# Exploring minibinder variants against SecB

The target is the preprotein translocase subunit SecB from Staphylococcaceae.

Target sequence: MKDNYHIQLNNFELQAMNFMKKKKYNNEISKLEPNYKVLIKKGDGSIKEGILVVTLENDFFDMKVIVKGQFENINGENIENETLSKLIVPLLLPLTRPIIHNQLIQSGINDLLLPTIDIQRYINSND

Starting binder sequence: MSPYAVLLRYQSSGSTFREAYERIERDAESGRLSPEERAALLATLELLDEYSQHDFPNKRRRR

Structure prediction before any mutation:
């Protein structure tokens, strides 16, 4: 756990995205309900890639956004996959929010935001 | 083929690796996938088995 303090994000990249409008948005949704899936390739190393998949499904649209981050333990030691798994959402989601927001605006869907999550509580609950 | 193609096409919210496999097989059996497409998608799905996967929020899911 203490070694995750040295983990930096070196690179961020949108890997894939789709969006399907199902019916005209009528401003009746007050919040989005995302699902986050985290993938980390098994193996050892001080530099690893993590993948965040954000899925939004509701009556008005479906959207999936897949982003990849490269992470480095700056002390040169191995990054434990369990430790990295707890950091993917906190580190990648803030960079993913504008991708989602831009798609929604371009699709005529305004004033919807990803919910604020208590990332700190979420990380600590798995210890 | 990119592992992202499998994630985009065959993984829905809350779905499992096995559900993705089953959907690929159904599409192939119905003729919506060529044998070459089926083989490529299944090989890519197997590559995803080299990844640890975690869902957030972690809701109880149907098996």
């Amino acid at each position: 756990m203490k070694d995750n303090y040295h983990i930096q994000l070196n690179n961020f990249e949108l890997q894939a995205m789709n969006f399907m409008k199902k019916k005209k948005y009528n401003n009746e949704i007050s919040k989005l309900e995302p699902n986050y899936k985290v993938l980390i390739k098994k193996g050892d190393g001080s530099i690893k890639e993590g993948i965040l998949v954000v899925t939004l499904e509701n009556d008005f649209f479906d959207m999936k956004v897949i982003v990849k981050g490269q992470f480095e333990n700056i002390n040169g030691e191995n990054i434990e996959n369990e430790t990295l798994s707890k950091l993917i959402v906190p580190l990648l989601l803030p960079l993913t929010r504008p991708i989602i927001h831009n798609q929604l605006i371009q699709s005529g869907i305004n004033d919807l935001l990803l919910p604020t999550i208590d990332i700190q509580r979420y990380i600590n609950s798995n210890d | 083929m990119s592992p992202y193609a499998v994630l985009l096409r065959y993984q829905s919210s809350g779905s499992t690796f096995r559900e993705a496999y089953e959907r690929i097989e159904r599409d192939a059996e119905s003729g919506r996938l060529s044998p070459e497409e089926r083989a490529a998608l299944l090989a890519t799905l197997e590559l995803l088995d080299e990844y640890s996967q975690h869902d957030f929020p972690n809701k109880r899911r149907r098996r």

All structures and outcomes here come from computed predictions of the interface, not from measurements of binding.

## L8A

Q: What happens when L8A shortens a leucine in the binder's first helix?

A: The variant ranks far higher than the start and becomes the working design. Leucine lies against target A16, M17, N18, K64 and I66, whereas alanine keeps only I66. The following binder loop changes its contacts too: Q11 meets target V53, and S12 and S13 gain hydrogen bonds to target K37 and E57. A few interactions disappear, including the salt bridge from binder D55 to target K37. The smaller side chain may let the helix and loop settle more comfortably.

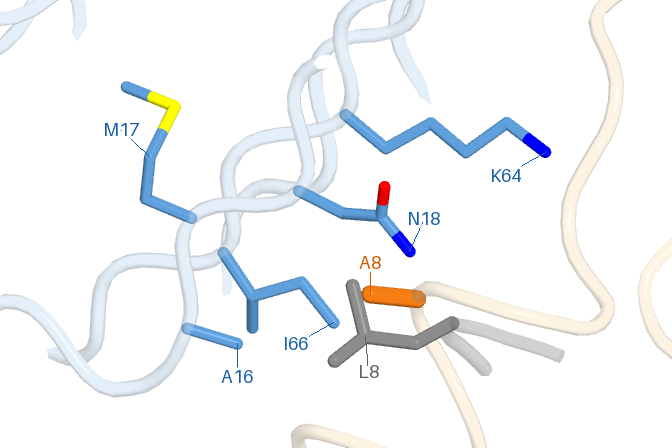
L8A beside target A16, M17, N18, K64 and I66, with the old side chain gray, the new one orange and target residues blue. Only one of the repeated predictions is pictured each time, with dashes for its possible hydrogen bonds; the discussion ignores those that don't recur across predictions.

## Y4F+L48S+Y51T

Q: How does the binder fare with Y4F+L48S+Y51T, spread over its first helix, third helix and strand?

A: It ranks far lower, and the mutations are dropped. In the working design, binder Y4 touches target Q15 and I51, while binder L48 touches target L39. Binder Y51 covers target L39, I40, K41 and I51 and hydrogen-bonds to E49. The variant cannot be placed reliably on the target. Replacing two bulky side chains with small polar ones plausibly removes important packing, but no single mutation can be blamed.

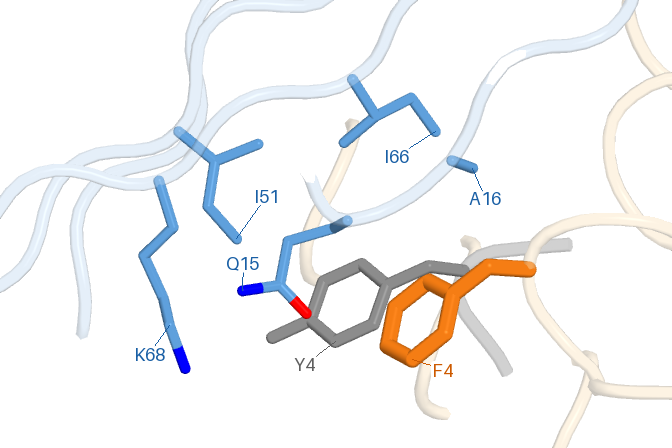
Y4F near target Q15, I51, I66 and K68, with the variant overlaid on the earlier design's pose.

## Y4D

Q: What if Y4D alone puts an aspartate in the first helix?

A: The modelled interface deteriorates sharply, so tyrosine stays. Aspartate still reaches target Q15 but loses I51, and a new hydrogen bond from binder Q11 to target K37 does not compensate. A short, charged group is probably a poor substitute for a ring beside the target's nonpolar isoleucine.

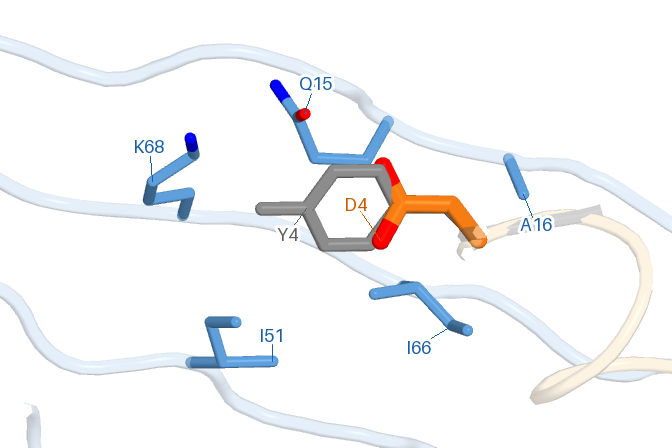
Y4D with target Q15, A16, I51, I66 and K68.

## R9N

Q: Does R9N, exchanging arginine for asparagine in the first helix, make a difference?

A: The ranking is essentially unchanged, and R9 is retained. Arginine only grazes target N18 and K64, while asparagine forms a hydrogen bond to N18. Binder Q11 also gains a bond to target K37, and binder F56 meets target V89. These additions bring no clear benefit, perhaps because polar groups at an interface must give up similar bonds to water.

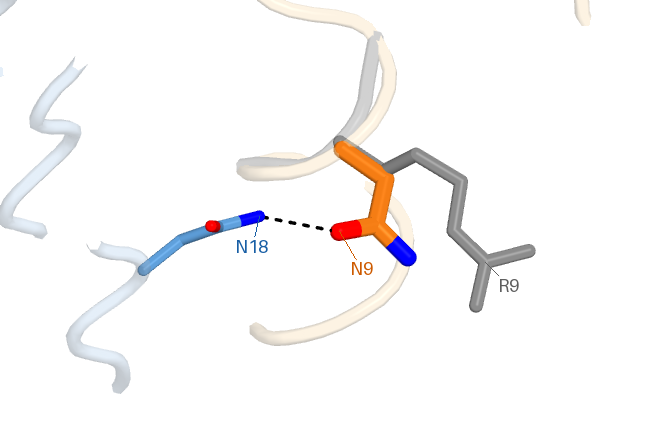
R9N next to target N18.

## A8L+R9D+H54K

Q: What comes of A8L+R9D+H54K, which alters two neighbors in the first helix and a strand residue?

A: The combination is computed to be highly unfavorable and is set aside. Beforehand, binder A8 rests on target I66 and binder R9 makes only marginal contact. Binder H54 pairs its backbone with target V38 and touches V38, I40 and S85. No dependable binding arrangement emerges for the variant. Restoring leucine reverses the earlier favorable mutation and likely contributes, though the charge changes may matter too.

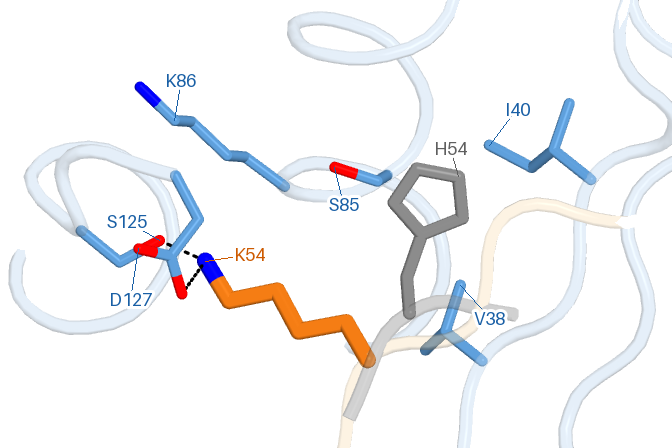
H54K among target V38, I40, S85, K86, S125 and D127.

## A8T+Y51N+Q53M

Q: Where does A8T+Y51N+Q53M, with one helix mutation and two in the strand, rank?

A: It ranks far below the working design, which stays in place. The original residues all meet nonpolar target side chains: binder A8 reaches I66, binder Y51 reaches L39, I40 and I51, and binder Q53 reaches L39. The variant's position is too uncertain to assign new contacts. Losing the Y51 ring or crowding position 8 with a branched threonine could each be costly, but their effects are not separated.

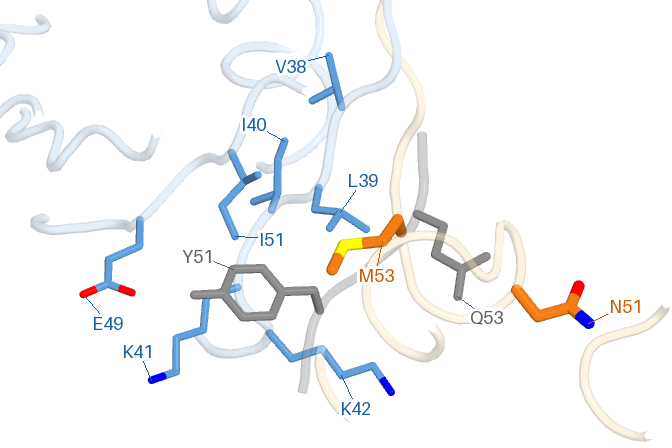
Y51N+Q53M near target L39, I40, K41, E49 and I51, with the variant superimposed on the earlier design's pose.

## R9V+S15A+S52T

Q: What is the effect of R9V+S15A+S52T, in the first helix, the following loop and the strand?

A: The modelled interface holds about level, and none of the three is carried forward. Binder position 15 keeps its backbone hydrogen bond to target K37, and position 52 stays paired with target I40. The threonine adds a bond to that residue's backbone and touches target K42. The backbones of binder A8 and V9 bond to target K64, while some packing against target I66 and V53 is lost. Gains and losses may roughly cancel.

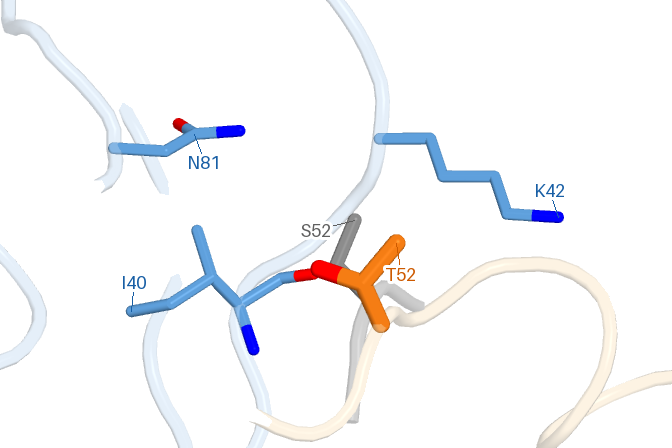
S52T alongside target I40, K42 and N81.

## L48P

Q: How does the design respond to L48P in its third helix?

A: It is expected to be a much weaker binder, so leucine remains. Binder L48 normally sits against target L39, and with proline the prediction settles on no trustworthy complex. Proline lacks the backbone NH used in helical hydrogen bonding, so it may distort the helix just ahead of the binding strand as well as removing leucine's fit.

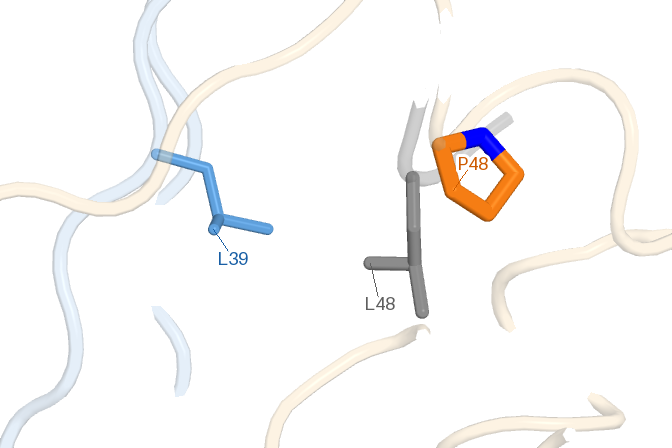
L48P beside target L39.

## T44A+S52E+K59R

Q: What does T44A+S52E+K59R do, with mutations in the third helix, strand and tail?

A: The modelled interface improves, and all three enter the working design. Binder positions 44 and 59 have no consistent target contact before or after. Binder E52 preserves the backbone pairing with target I40, while its longer side chain lies against target K42 and hydrogen-bonds to N81. Binder Q11 also gains a bond to target K37. An acidic group near a lysine is an appealing explanation, although S52E is not tested alone.

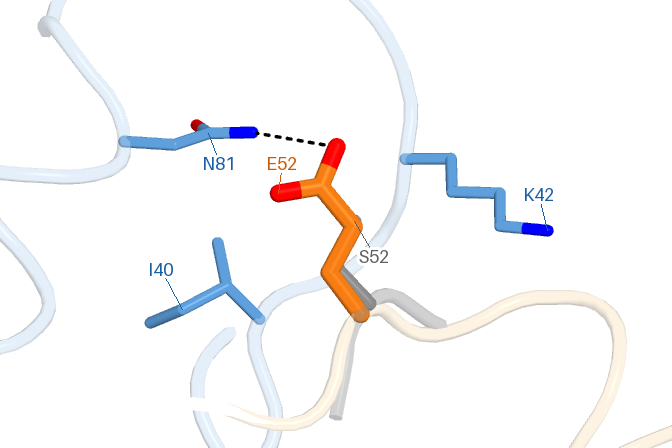
S52E with target I40, K42 and N81.

## L7W+E50R+Y51S

Q: What follows from L7W+E50R+Y51S, in the first helix and where the third helix meets the strand?

A: The variant ranks much lower and is not kept. In the working design, binder L7 touches target I66, binder E50 pairs its backbone with target K42, and binder Y51 spans target L39 to K41 and I51. The variant has no reliable placement to compare. Like the earlier combinations that shrink Y51, it suggests the ring matters, but the bulky tryptophan or the charge reversal could also be responsible.

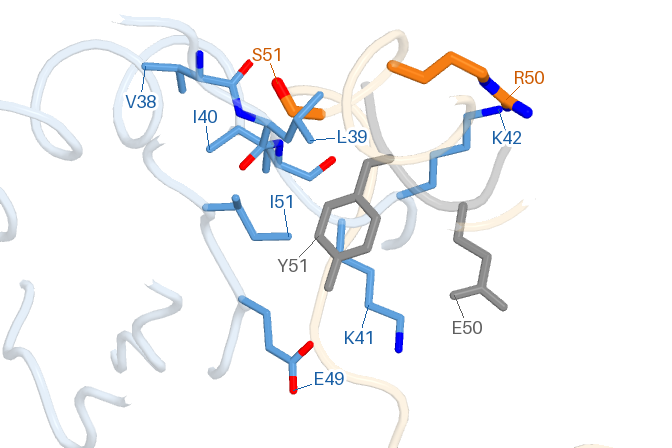
E50R+Y51S near target L39, I40, K41, K42, E49 and I51, with the variant laid over the earlier design's pose.

## Y4F

Q: What happens when Y4F, now by itself, removes a hydroxyl from the first helix?

A: The mutation is computed to be about neutral, and Y4 is retained. Phenylalanine gives up the hydrogen bond to target K68, keeps contact with Q15 and I51, and adds I66. Together with Y4D, this suggests that the ring matters more than the hydroxyl. It also points toward L48S, Y51T or both as the likelier trouble in Y4F+L48S+Y51T.

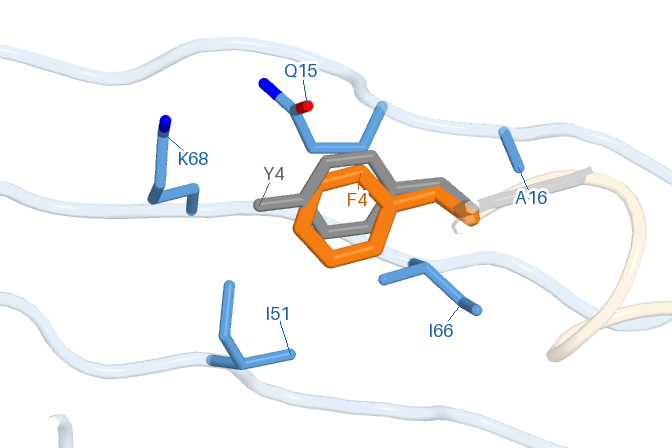
Y4F among target Q15, A16, I51, I66 and K68.

## S12N+D55V+R60Q

Q: How does S12N+D55V+R60Q, in the first loop, strand and tail, compare?

A: It ranks lower, leaving the working design unchanged. The backbone of binder S12 hydrogen-bonds to target K37, whereas N12 merely brushes target K37, T55, E57 and K64. Neighboring binder Q11 trades its bond to target K37 for simple contact and loses target V53. Binder positions 55 and 60 have little or no contact in either form. A disturbed loop is therefore a plausible cause, though it is not isolated.

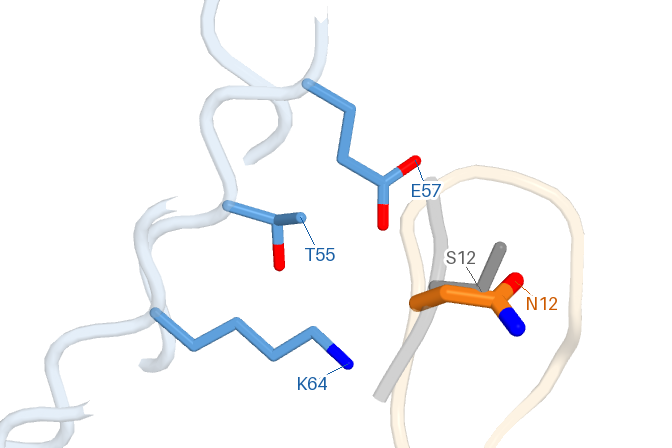
S12N near target T55, E57 and K64.

## H54F

Q: What if H54F replaces the strand's histidine with phenylalanine?

A: This variant is expected to be a stronger binder and becomes the working design. Backbone pairing with target V38 persists, as do contacts with target I40, N81 and S85, and the new ring also leans on V38. Phenylalanine is larger and less polar than histidine, which probably suits the hydrophobic patch formed by the valine and isoleucine.

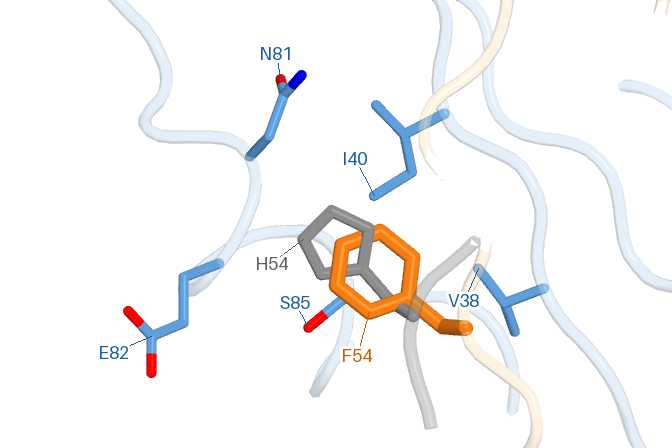
H54F beside target V38, I40, N81, E82 and S85.

## F17Q

Q: What results from F17Q, which puts glutamine in the second helix?

A: The modelled interface deteriorates greatly, and F17 stays. The phenylalanine nestles against target K37, V38, L39 and V53, while glutamine makes no lasting target contact. Contacts shift elsewhere too: binder L7 picks up target L39, but binder Y4 loses its bond to target K68 and binder A8 leaves target I66. The ring appears to be a hydrophobic anchor that a flexible amide cannot replace.

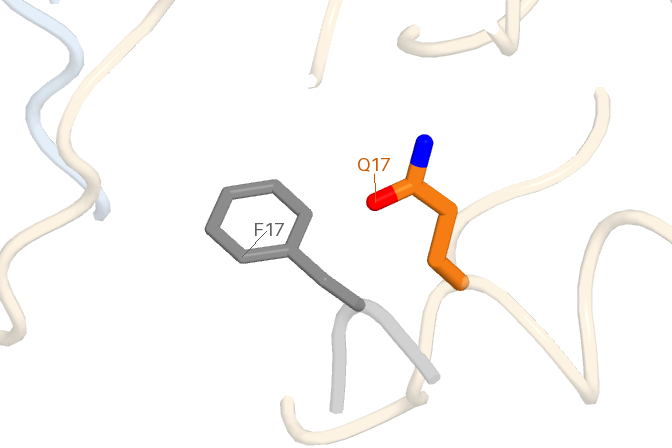
F17Q, with the old binder overlaid on the new pose and no target residues drawn.

## R59P

Q: How does R59P, a proline in the binder's tail, affect the ranking?

A: It hardly moves, and the working design keeps R59. Arginine only skims target P34 and R121, whereas proline rests against target S125. Binder F54 and P57 add contacts with target E82 and Y36, respectively, without evident benefit. This lightly engaged loop position seems to accommodate proline more readily than helical position 48.

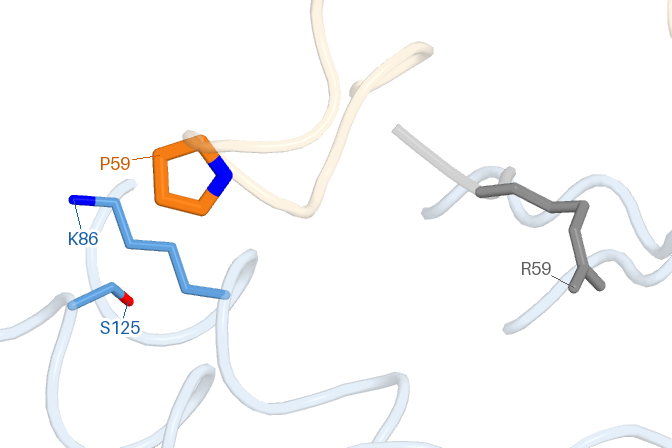
R59P near target K86 and S125, with the old binder superimposed on the new pose.

## N58S

Q: What about N58S, one residue earlier in the tail?

A: The mutation is computed to be unfavorable and is not adopted. Binder N58 hydrogen-bonds to the backbone of target P34, while serine makes only glancing contact with target N35. A new contact between binder F54 and target E82 does not make up the difference. Serine is probably too short to supply a bond that helps tether the tail.

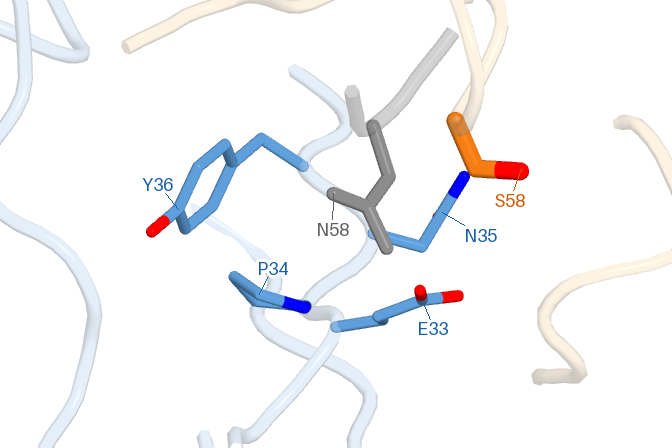
N58S with target E33, P34, N35 and Y36.

## L48M

Q: How does L48M, exchanging one hydrophobic residue for another in the third helix, turn out?

A: It ranks far lower, so L48 is kept. Both side chains touch target L39, and that contact alone does not explain the drop. Elsewhere, binder E50 gains a salt bridge to target K41, but binder Y4 and Q11 lose hydrogen bonds to target K68 and K37, and binder A8 loses target I66. Leucine's branched shape may help position the binder's helices.

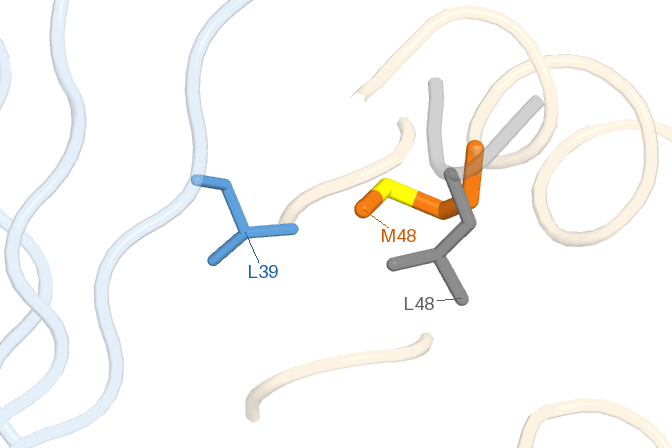
L48M next to target L39.

## The resulting design

The best design overall carries L8A+T44A+S52E+H54F+K59R. It ranks far higher than the start, and its interface is predicted with confidence.

Final sequence: MSPYAVLARYQSSGSTFREAYERIERDAESGRLSPEERAALLAALELLDEYEQFDFPNRRRRR

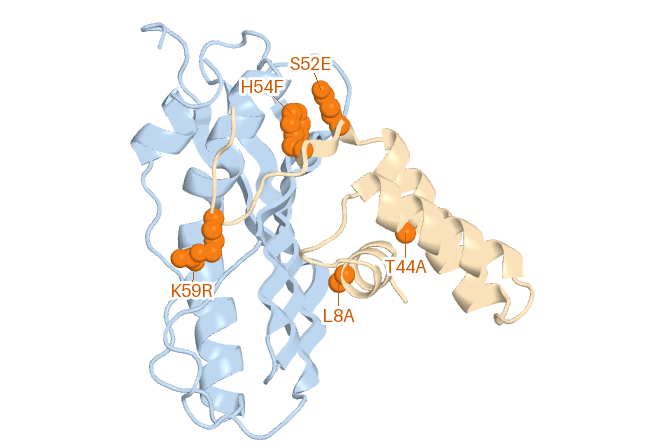
The whole final complex, with the target pale blue, the binder pale orange and side chains that differ from the start as orange spheres.

## What does SecB want from a binder?

The predictions favor a binder whose backbone, at positions 50, 52 and 54, pairs with target K42, I40 and V38. Around this pairing they favor hydrophobic cover for target V38, L39 and I40: phenylalanine at binder positions 17 and 54, leucine at 48 and probably tyrosine at 51, which is changed only in combinations.

In the binder's first helix, they favor an aromatic ring at position 4 beside target I51 and a small alanine at 8 beside target I66. Among the binder's polar residues, asparagine is preferred at 58, while glutamate at 52 and serine at 12 have support only from combined mutations. Positions 9, 15 and 59 appear more tolerant.

The predictions argue against replacing the binder's rings at 4 and 17 with polar side chains, restoring bulk at 8, shortening N58, or putting proline or even methionine at 48.